Scientist: The target is a YhcH/YjgK/YiaL family protein from Trichococcus, and the chain may be only one domain of it. Target sequence: MIYDYVKNLDVYAALLPRLANYKNFLADSKELAVGRYELPDGDFVLIQEGTTKPVSEGKFEAHEKFLDLQVVVAGQEQIKWQNVALLSETAAYDPATDKVNFSGEGDVLSITEGMFYIMFPQDGHMACVHLDAPSPYRKLVIKIKL
The binder is a 73-residue minibinder. Starting design: QDQLAVLEFLSKNPEARKIHNRLMKGLSEKNQFRLMALIAAGEFTDEDARALGFSPEDAAQAREVVEKFRASQ

The two are predicted to dock like this:
Amino acid sequence: MIYDYVKNLDVYAALLPRLANYKNFLADSKELAVGRYELPDGDFVLIQEGTTKPVSEGKFEAHEKFLDLQVVVAGQEQIKWQNVALLSETAAYDPATDKVNFSGEGDVLSITEGMFYIMFPQDGHMACVHLDAPSPYRKLVIKIKL
Amino acid sequence: QDQLAVLEFLSKNPEARKIHNRLMKGLSEKNQFRLMALIAAGEFTDEDARALGFSPEDAAQAREVVEKFRASQ
């Protein structure tokens, strides 16, 4: 799992070369319309707005076909993270949604404006949650095809 | 078929972005994709406007965005 500021995105480009293609877009992506947009090489971006929900209502998930590159462009969210090796599978992988679900415990991270995180297949996560109070957010979810 | 150049253009052009955002709100997911593809292609005909269900005003505004994008390339 990677968790950093968008200004540091180039640090990770050797591991994920396609990050360089999205750097300029991410820097200026405020106020684009909510929706799904096609990117090069079978990648895509979801532009989303919402309000966080209590962490108690979240479920751990992981993905197999795409990496998640998630960027908070306004507001904030919390996420919960754990390596899937330390989680218990609760629903088998569904290729239609690219999702497997888990139960267990993990660490809470706060994602504020201008931050990103990257979730690899081993990264069990809950997104758009809160410990204390609901928070509005606007974020980009870039799906990088594996 | 990718839309990255259009997204970069909209991120840097507030006037075009405002129009595009308004047009997108009225469209189905399929037609949102179709509008993005038309902007990326740099072409927008009367037939395209009818297929999207655009009023004459919305069609004129869509053409404005397409033309601005094309000119920026």
Which part of the target does it sit on?

Colleague: A mostly greasy patch with charged edges. The target's Y22, F25 and D28 come from helices, E31 to V34 form a loop, and R36 to P40 plus L46 lie in strands. The binder's L4 and L7, in helix 1, rest against F25, with L4 also meeting Y22, L39 and P40, and L7 meeting Y37. Its Q3 hydrogen-bonds to E38, and its R17 forms a salt bridge with E31. No measured affinities support any of this: the structures and the verdicts on binding are all model predictions.

Scientist: Step 1 is F33L, in the binder's helix 3. What happens?

Colleague: It is predicted to destabilize the complex, so the starting design remains the running best. F33 lies against the target's E38. L33 has only faint contact with R36 and E38. Leucine is smaller and lacks the aromatic ring, which probably costs contact here.

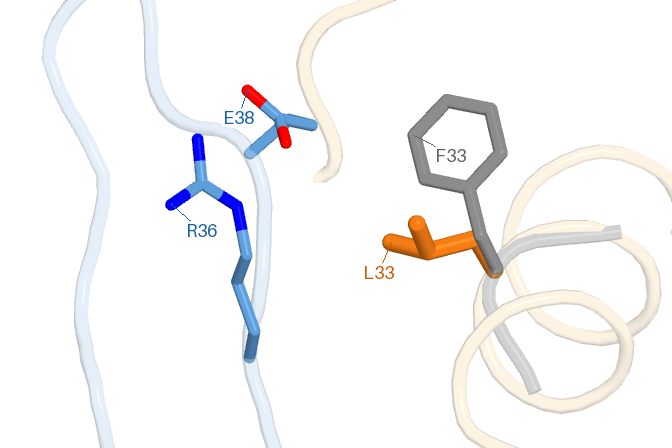
Close-up of F33L, with the old side chain in gray, the new one in orange and the target's R36 and E38 in blue. The close-ups each come from a single predicted structure, whose polar contacts are dashed; the text follows the consensus of the predictions, so the two can differ.

Scientist: Step 2 is L4K, in helix 1.

Colleague: This one is predicted to destabilize the complex strongly, and it is dropped. L4 touches the target's Y22, F25, L39 and P40, while the model finds no clear placement for K4. The likely reason is that a charged side chain is a poor match for such a greasy pocket.

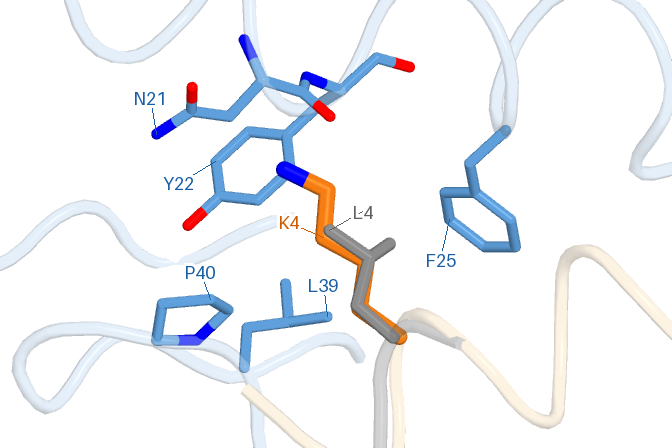
Close-up of L4K, laid onto the earlier design's pose, near the target's Y22, F25, L39 and P40.

Scientist: Step 3 combines Q3E in the N-terminal loop, E8L in helix 1 and F33R in helix 3.

Colleague: Together they are predicted to destabilize the complex by a wide margin, so the running best stands. Before, Q3 hydrogen-bonds to the target's E38 through both its backbone and its side chain, E8 touches F25, and F33 touches E38. Afterwards none of the three has a reliable position. Q3E puts a negative charge beside the negative E38, which may contribute, but the trio can't be separated.

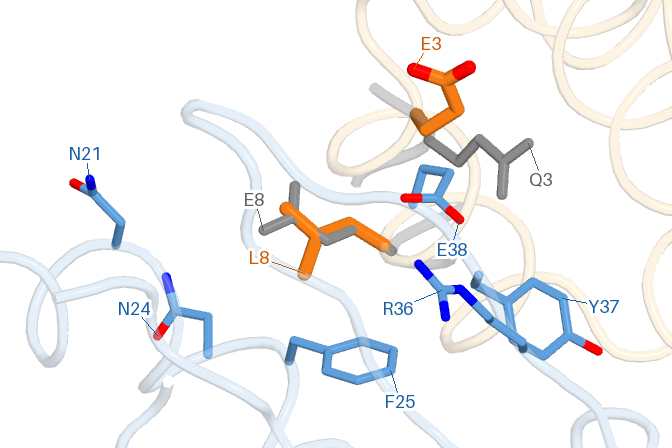
Close-up of Q3E and E8L, with the target's F25, Y37 and E38 among the residues drawn.

Scientist: Step 4 pairs L10F with S11D, both in helix 1.

Colleague: A large predicted destabilization again, and the pair is not kept. L10 only grazes the target's L32, and S11 sits against D28. With the pair in place, neither contact can be modelled with confidence. S11D would bring two negative charges together at D28, a plausible part of the problem, though L10F may share the blame.

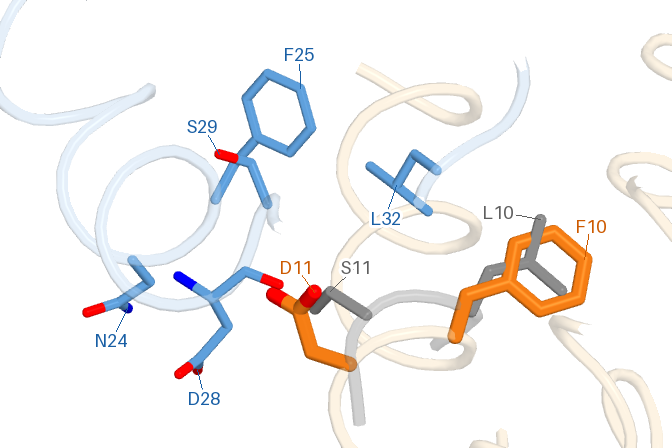
Close-up of S11D and L10F, laid onto the earlier design's pose, near the target's F25, D28 and L32.

Scientist: Step 5 has S11I in helix 1, N21K in helix 2 and Q32G in helix 3.

Colleague: The trio is predicted to stabilize the complex, and it becomes the running best. I11 reaches the target's F25, D28 and L32, where S11 met only D28, and L10 now rests on L32 too. K21 keeps the contact with A33 but gives up N21's side-chain hydrogen bonds to the backbone of E31 and A33. E8's contact with F25 and R17's salt bridge with E31 also go. Position 32 touches nothing in either version. The added greasy contact from I11 may outweigh the losses, but no single mutation can claim the gain.

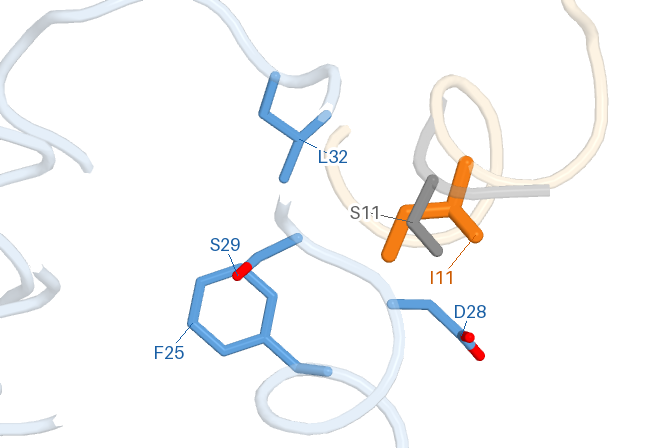
Close-up of S11I, with the target's F25, D28, S29 and L32.

Scientist: Step 6 is L4H in helix 1 with R17H in helix 2.

Colleague: The pair is predicted to destabilize the complex severely, so step 5's design is still the running best. L4 lies on the target's L39 and P40, and R17 on E31. Neither histidine gets a dependable pose. Histidine is more polar than leucine and carries less positive charge than arginine, so either swap could hurt.

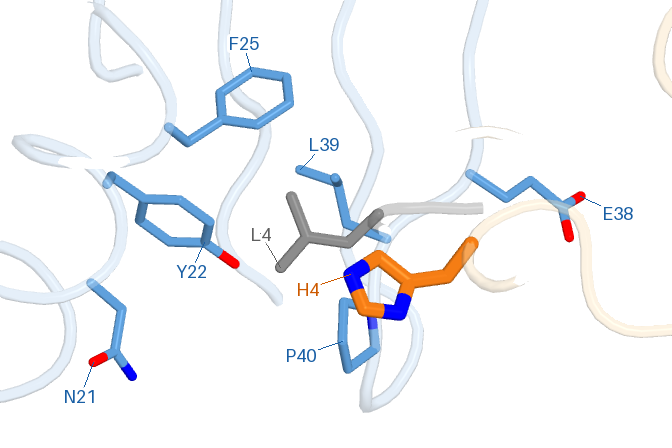
Close-up of L4H, near the target's Y22, F25, L39 and P40.

Scientist: Step 7 is L7I in helix 1 plus H20F in helix 2.

Colleague: Much worse: the complex is predicted to be strongly destabilized, and the running best is unchanged. L7 contacts the target's F25 and Y37, and H20 sits at the fringe of A33 and Y37. Both contacts become undefined. Leucine and isoleucine are so alike that the larger, greasier F20 is the more obvious suspect, but this step alone can't settle it.

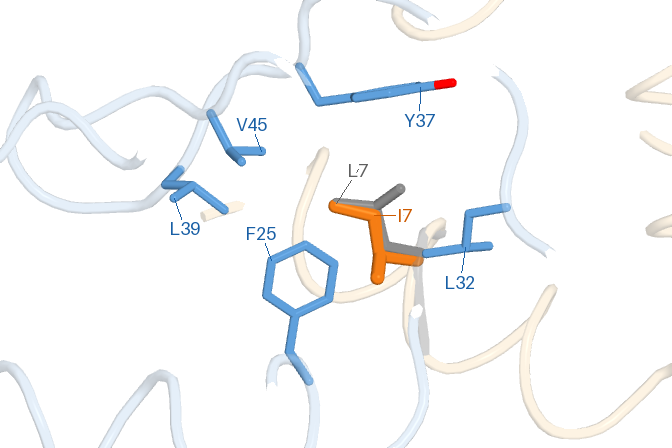
Close-up of L7I, laid onto the earlier design's pose, near the target's F25, L32 and Y37.

Scientist: Step 8 is K21N, which puts the starting residue back in helix 2.

Colleague: On this background, the reversal is predicted to destabilize the complex strongly, so K21 stays. K21 rests against the target's A33, whereas N21 has no trustworthy placement. In the starting design the same asparagine made hydrogen bonds, so its value seems to depend on its surroundings. The contacts don't say why.

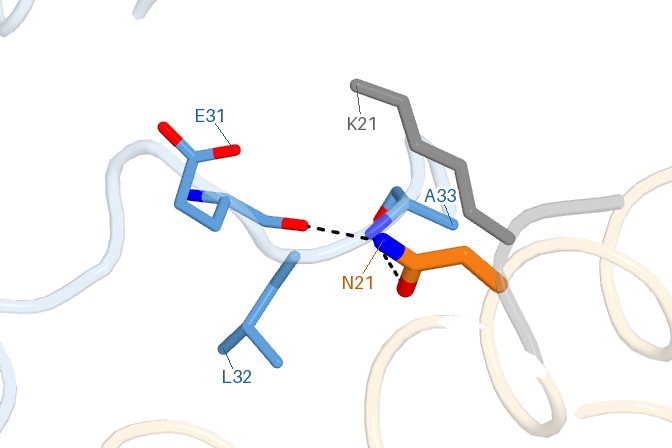
Close-up of K21N, with the target's E31, L32 and A33.

Scientist: Step 9 returns to helix 3 with F33Y.

Colleague: Stability is predicted to be about the same, and the mutation is not carried forward. Y33 touches the target's E38 just as F33 does. Both are aromatic and similar in size, which probably explains the tie.

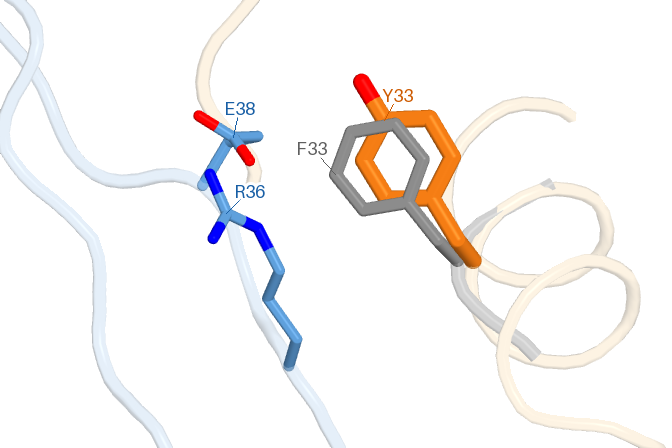
Close-up of F33Y, with the target's R36 and E38.

Scientist: Step 10 changes Q1N and D2F in the N-terminal loop, and K21F in helix 2.

Colleague: The set is predicted to destabilize the complex heavily, and it is discarded. Q1 makes slight contact with the target's E38, D2 covers L39 and P40, and K21 meets A33. All three become uncertain. K21F swaps a flexible charged chain for a bulky ring, but the contacts don't show which mutation does the damage.

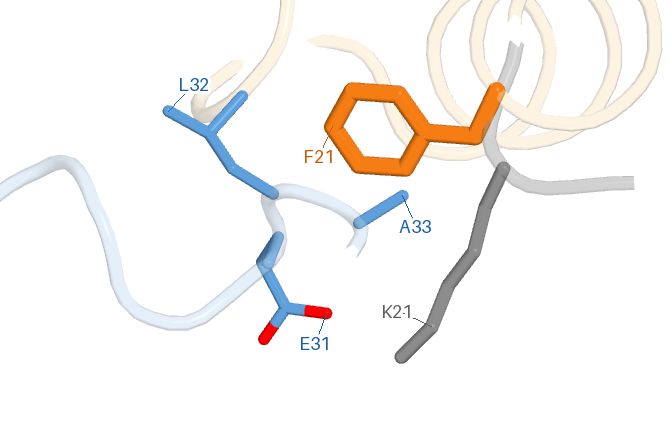
Close-up of K21F, with the target's E31, L32 and A33.

Scientist: Step 11 is D2N in the loop, A5P in helix 1 and Q61E in helix 5.

Colleague: Almost no change in stability is predicted, so the running best holds. N2 keeps the target's P40 but loses L39. Positions 5 and 61 have no lasting contact with the target before or after. K21 now lies near the target's R138, two positive charges that should repel mildly. The losses are small, which fits a near tie.

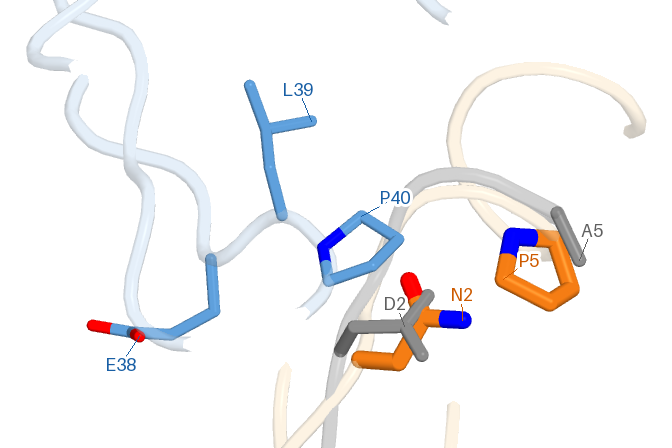
Close-up of D2N and A5P, with the target's E38, L39 and P40.

Scientist: Step 12 is D2Q in the loop, L7Y in helix 1 and F33Y in helix 3.

Colleague: Here the complex is predicted to be greatly destabilized, and nothing is kept. The contacts of D2 with the target's L39 and P40, of L7 with F25 and Y37, and of F33 with E38 all lose definition. F33Y alone was neutral in step 9, so suspicion shifts to D2Q, L7Y or the combination. Tyrosine is bulkier and more polar than leucine, which may not suit position 7.

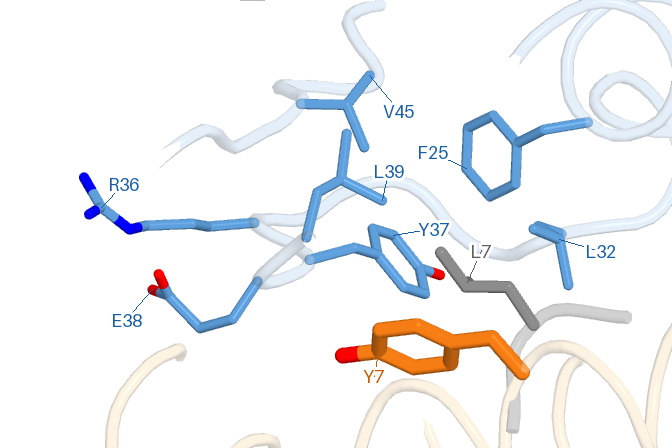
Close-up of L7Y, with the target's F25, L32, Y37 and L39 among the residues drawn.

Scientist: Step 13 is D2F in the loop with K21L in helix 2.

Colleague: Another strong destabilization is predicted, leaving the running best in place. D2's contacts with the target's L39 and P40 and K21's with A33 can no longer be placed. K21L removes a positive charge near E31, a possible cause, but D2F is present here as it was in step 10, so the two stay entangled.

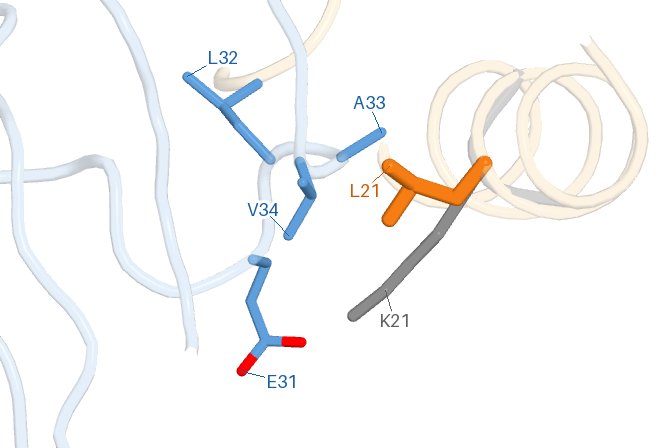
Close-up of K21L, laid onto the earlier design's pose, near the target's E31, L32, A33 and V34.

Scientist: Step 14 is Q3K in the loop and M36Y in helix 3.

Colleague: The two are predicted to destabilize the complex badly, and they are rejected. Q3's hydrogen bonds to the target's E38 and M36's contact with Y37 both drop out of the confident picture. A lysine near E38 ought to be attractive, so charge alone doesn't explain the trouble at position 3. M36Y may be responsible instead.

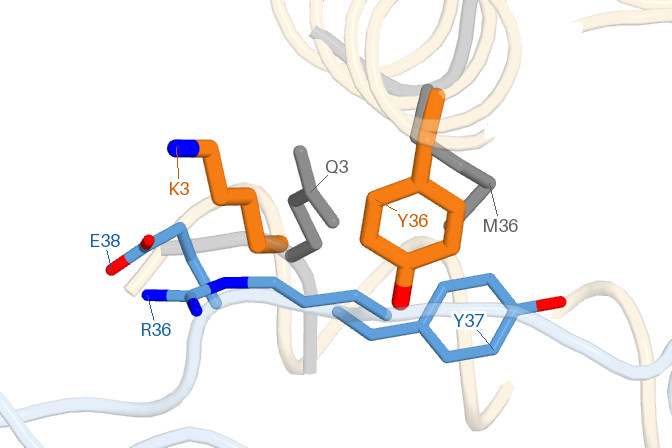
Close-up of Q3K and M36Y, laid onto the earlier design's pose, near the target's R36, Y37 and E38.

Scientist: Step 15 is F33N, in helix 3.

Colleague: That single mutation is predicted to stabilize the complex strongly, and it becomes the running best. F33 only rests against the target's E38. N33 hydrogen-bonds to E38 and, through its side chain, to the backbone of R36. A polar side chain that can hydrogen-bond probably suits this polar spot better than a greasy one.

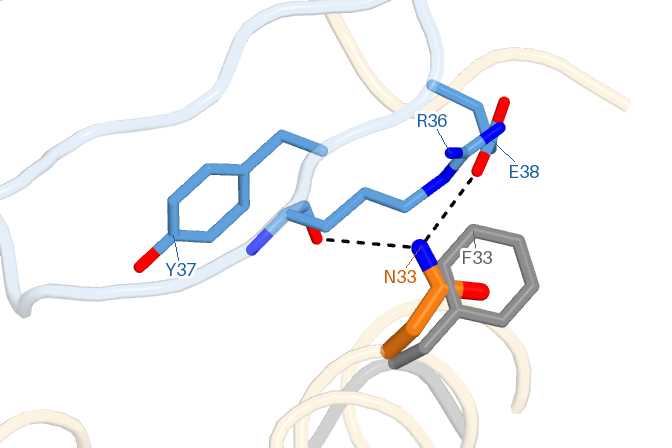
Close-up of F33N, with the target's R36, Y37 and E38.

Scientist: Step 16 is D2S in the loop with L7I in helix 1.

Colleague: Predicted stability barely moves, so step 15's design remains the running best. S2 keeps the target's P40 and loses L39. I7 holds F25 and Y37 as L7 does, presumably because the two side chains are equally greasy. M24 in helix 2 loses its contact with Y37. L7I is evidently tolerable here, which adds to the suspicion of H20F in step 7, though the backgrounds differ.

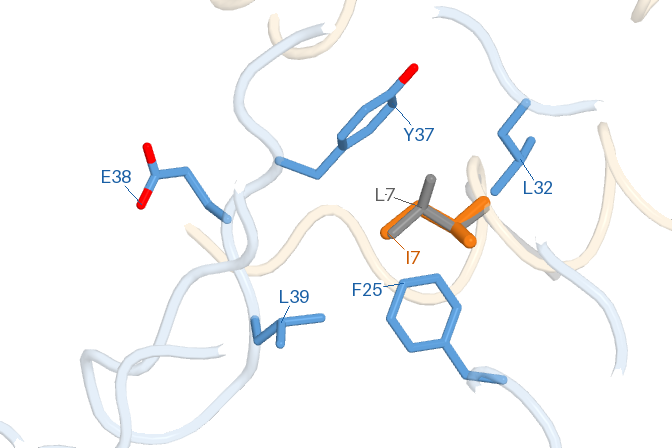
Close-up of L7I, with the target's F25, L32, Y37 and L39 among the residues drawn.

Scientist: Step 17 is D2S again, now with L4M in helix 1.

Colleague: This pair is predicted to stabilize the complex, and it is carried forward. S2 touches only the target's P40, while M4 keeps L39 and P40 and adds Y22. Methionine is greasy and flexible, which may help it reach Y22. D2S with L7I was neutral, so L4M looks the likelier source of the gain, though it is never tried alone.

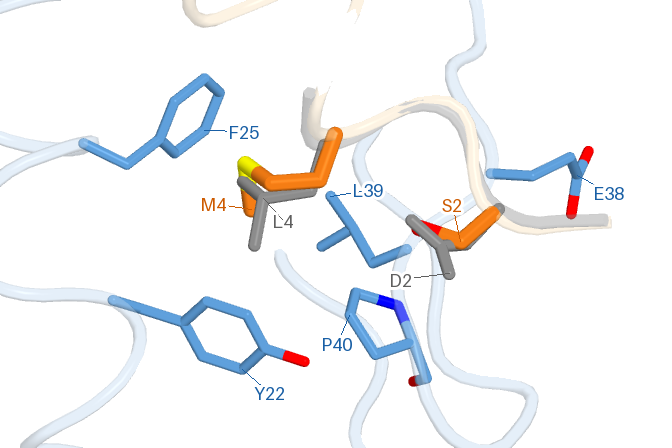
Close-up of L4M and D2S, with the target's Y22, F25, L39 and P40.

Scientist: Which design comes out best overall?

Colleague: The one from step 17, predicted to be far more stable in complex than the start. It carries D2S, L4M, S11I, N21K, Q32G and F33N. Final design: QSQMAVLEFLIKNPEARKIHKRLMKGLSEKNGNRLMALIAAGEFTDEDARALGFSPEDAAQAREVVEKFRASQ

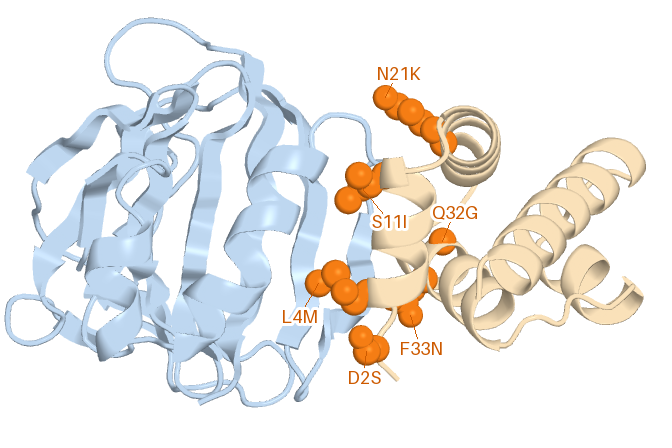
The whole final complex, with the target in pale blue, the binder in pale orange, and the side chains that differ from the start as orange spheres.

Scientist: So what does this target want from a binder?

Colleague: The predictions favor a greasy face on helix 1. Position 4 needs leucine or methionine against the target's Y22, L39 and P40; lysine fails there by itself, and histidine fails alongside R17H. Position 7 accepts leucine or isoleucine against F25 and Y37. Isoleucine at 11 belongs to a winning set, while aspartate, near D28, belongs to a losing one.

Around that face, polar groups matter. Asparagine at 33 is the clearest single gain, bonding to R36 and E38; phenylalanine and tyrosine are about equal there, and leucine is worse. Glutamine at 3 is worth keeping for its bonds to E38, since both charged replacements sit in failed combinations. Lysine at 21 is favored in the improved background: asparagine fails alone, and phenylalanine and leucine fail alongside D2F. Position 2 tolerates small serine or asparagine beside P40.

Keeping R17 near E31, and M24 and M36 near Y37, also looks sensible, though none of them is tested alone. The things to avoid are charge in the greasy pocket, negative charge beside D28 or E38, and bulky aromatics at 2, 7 or 21, with the caution that those aromatics are only ever tried in combination.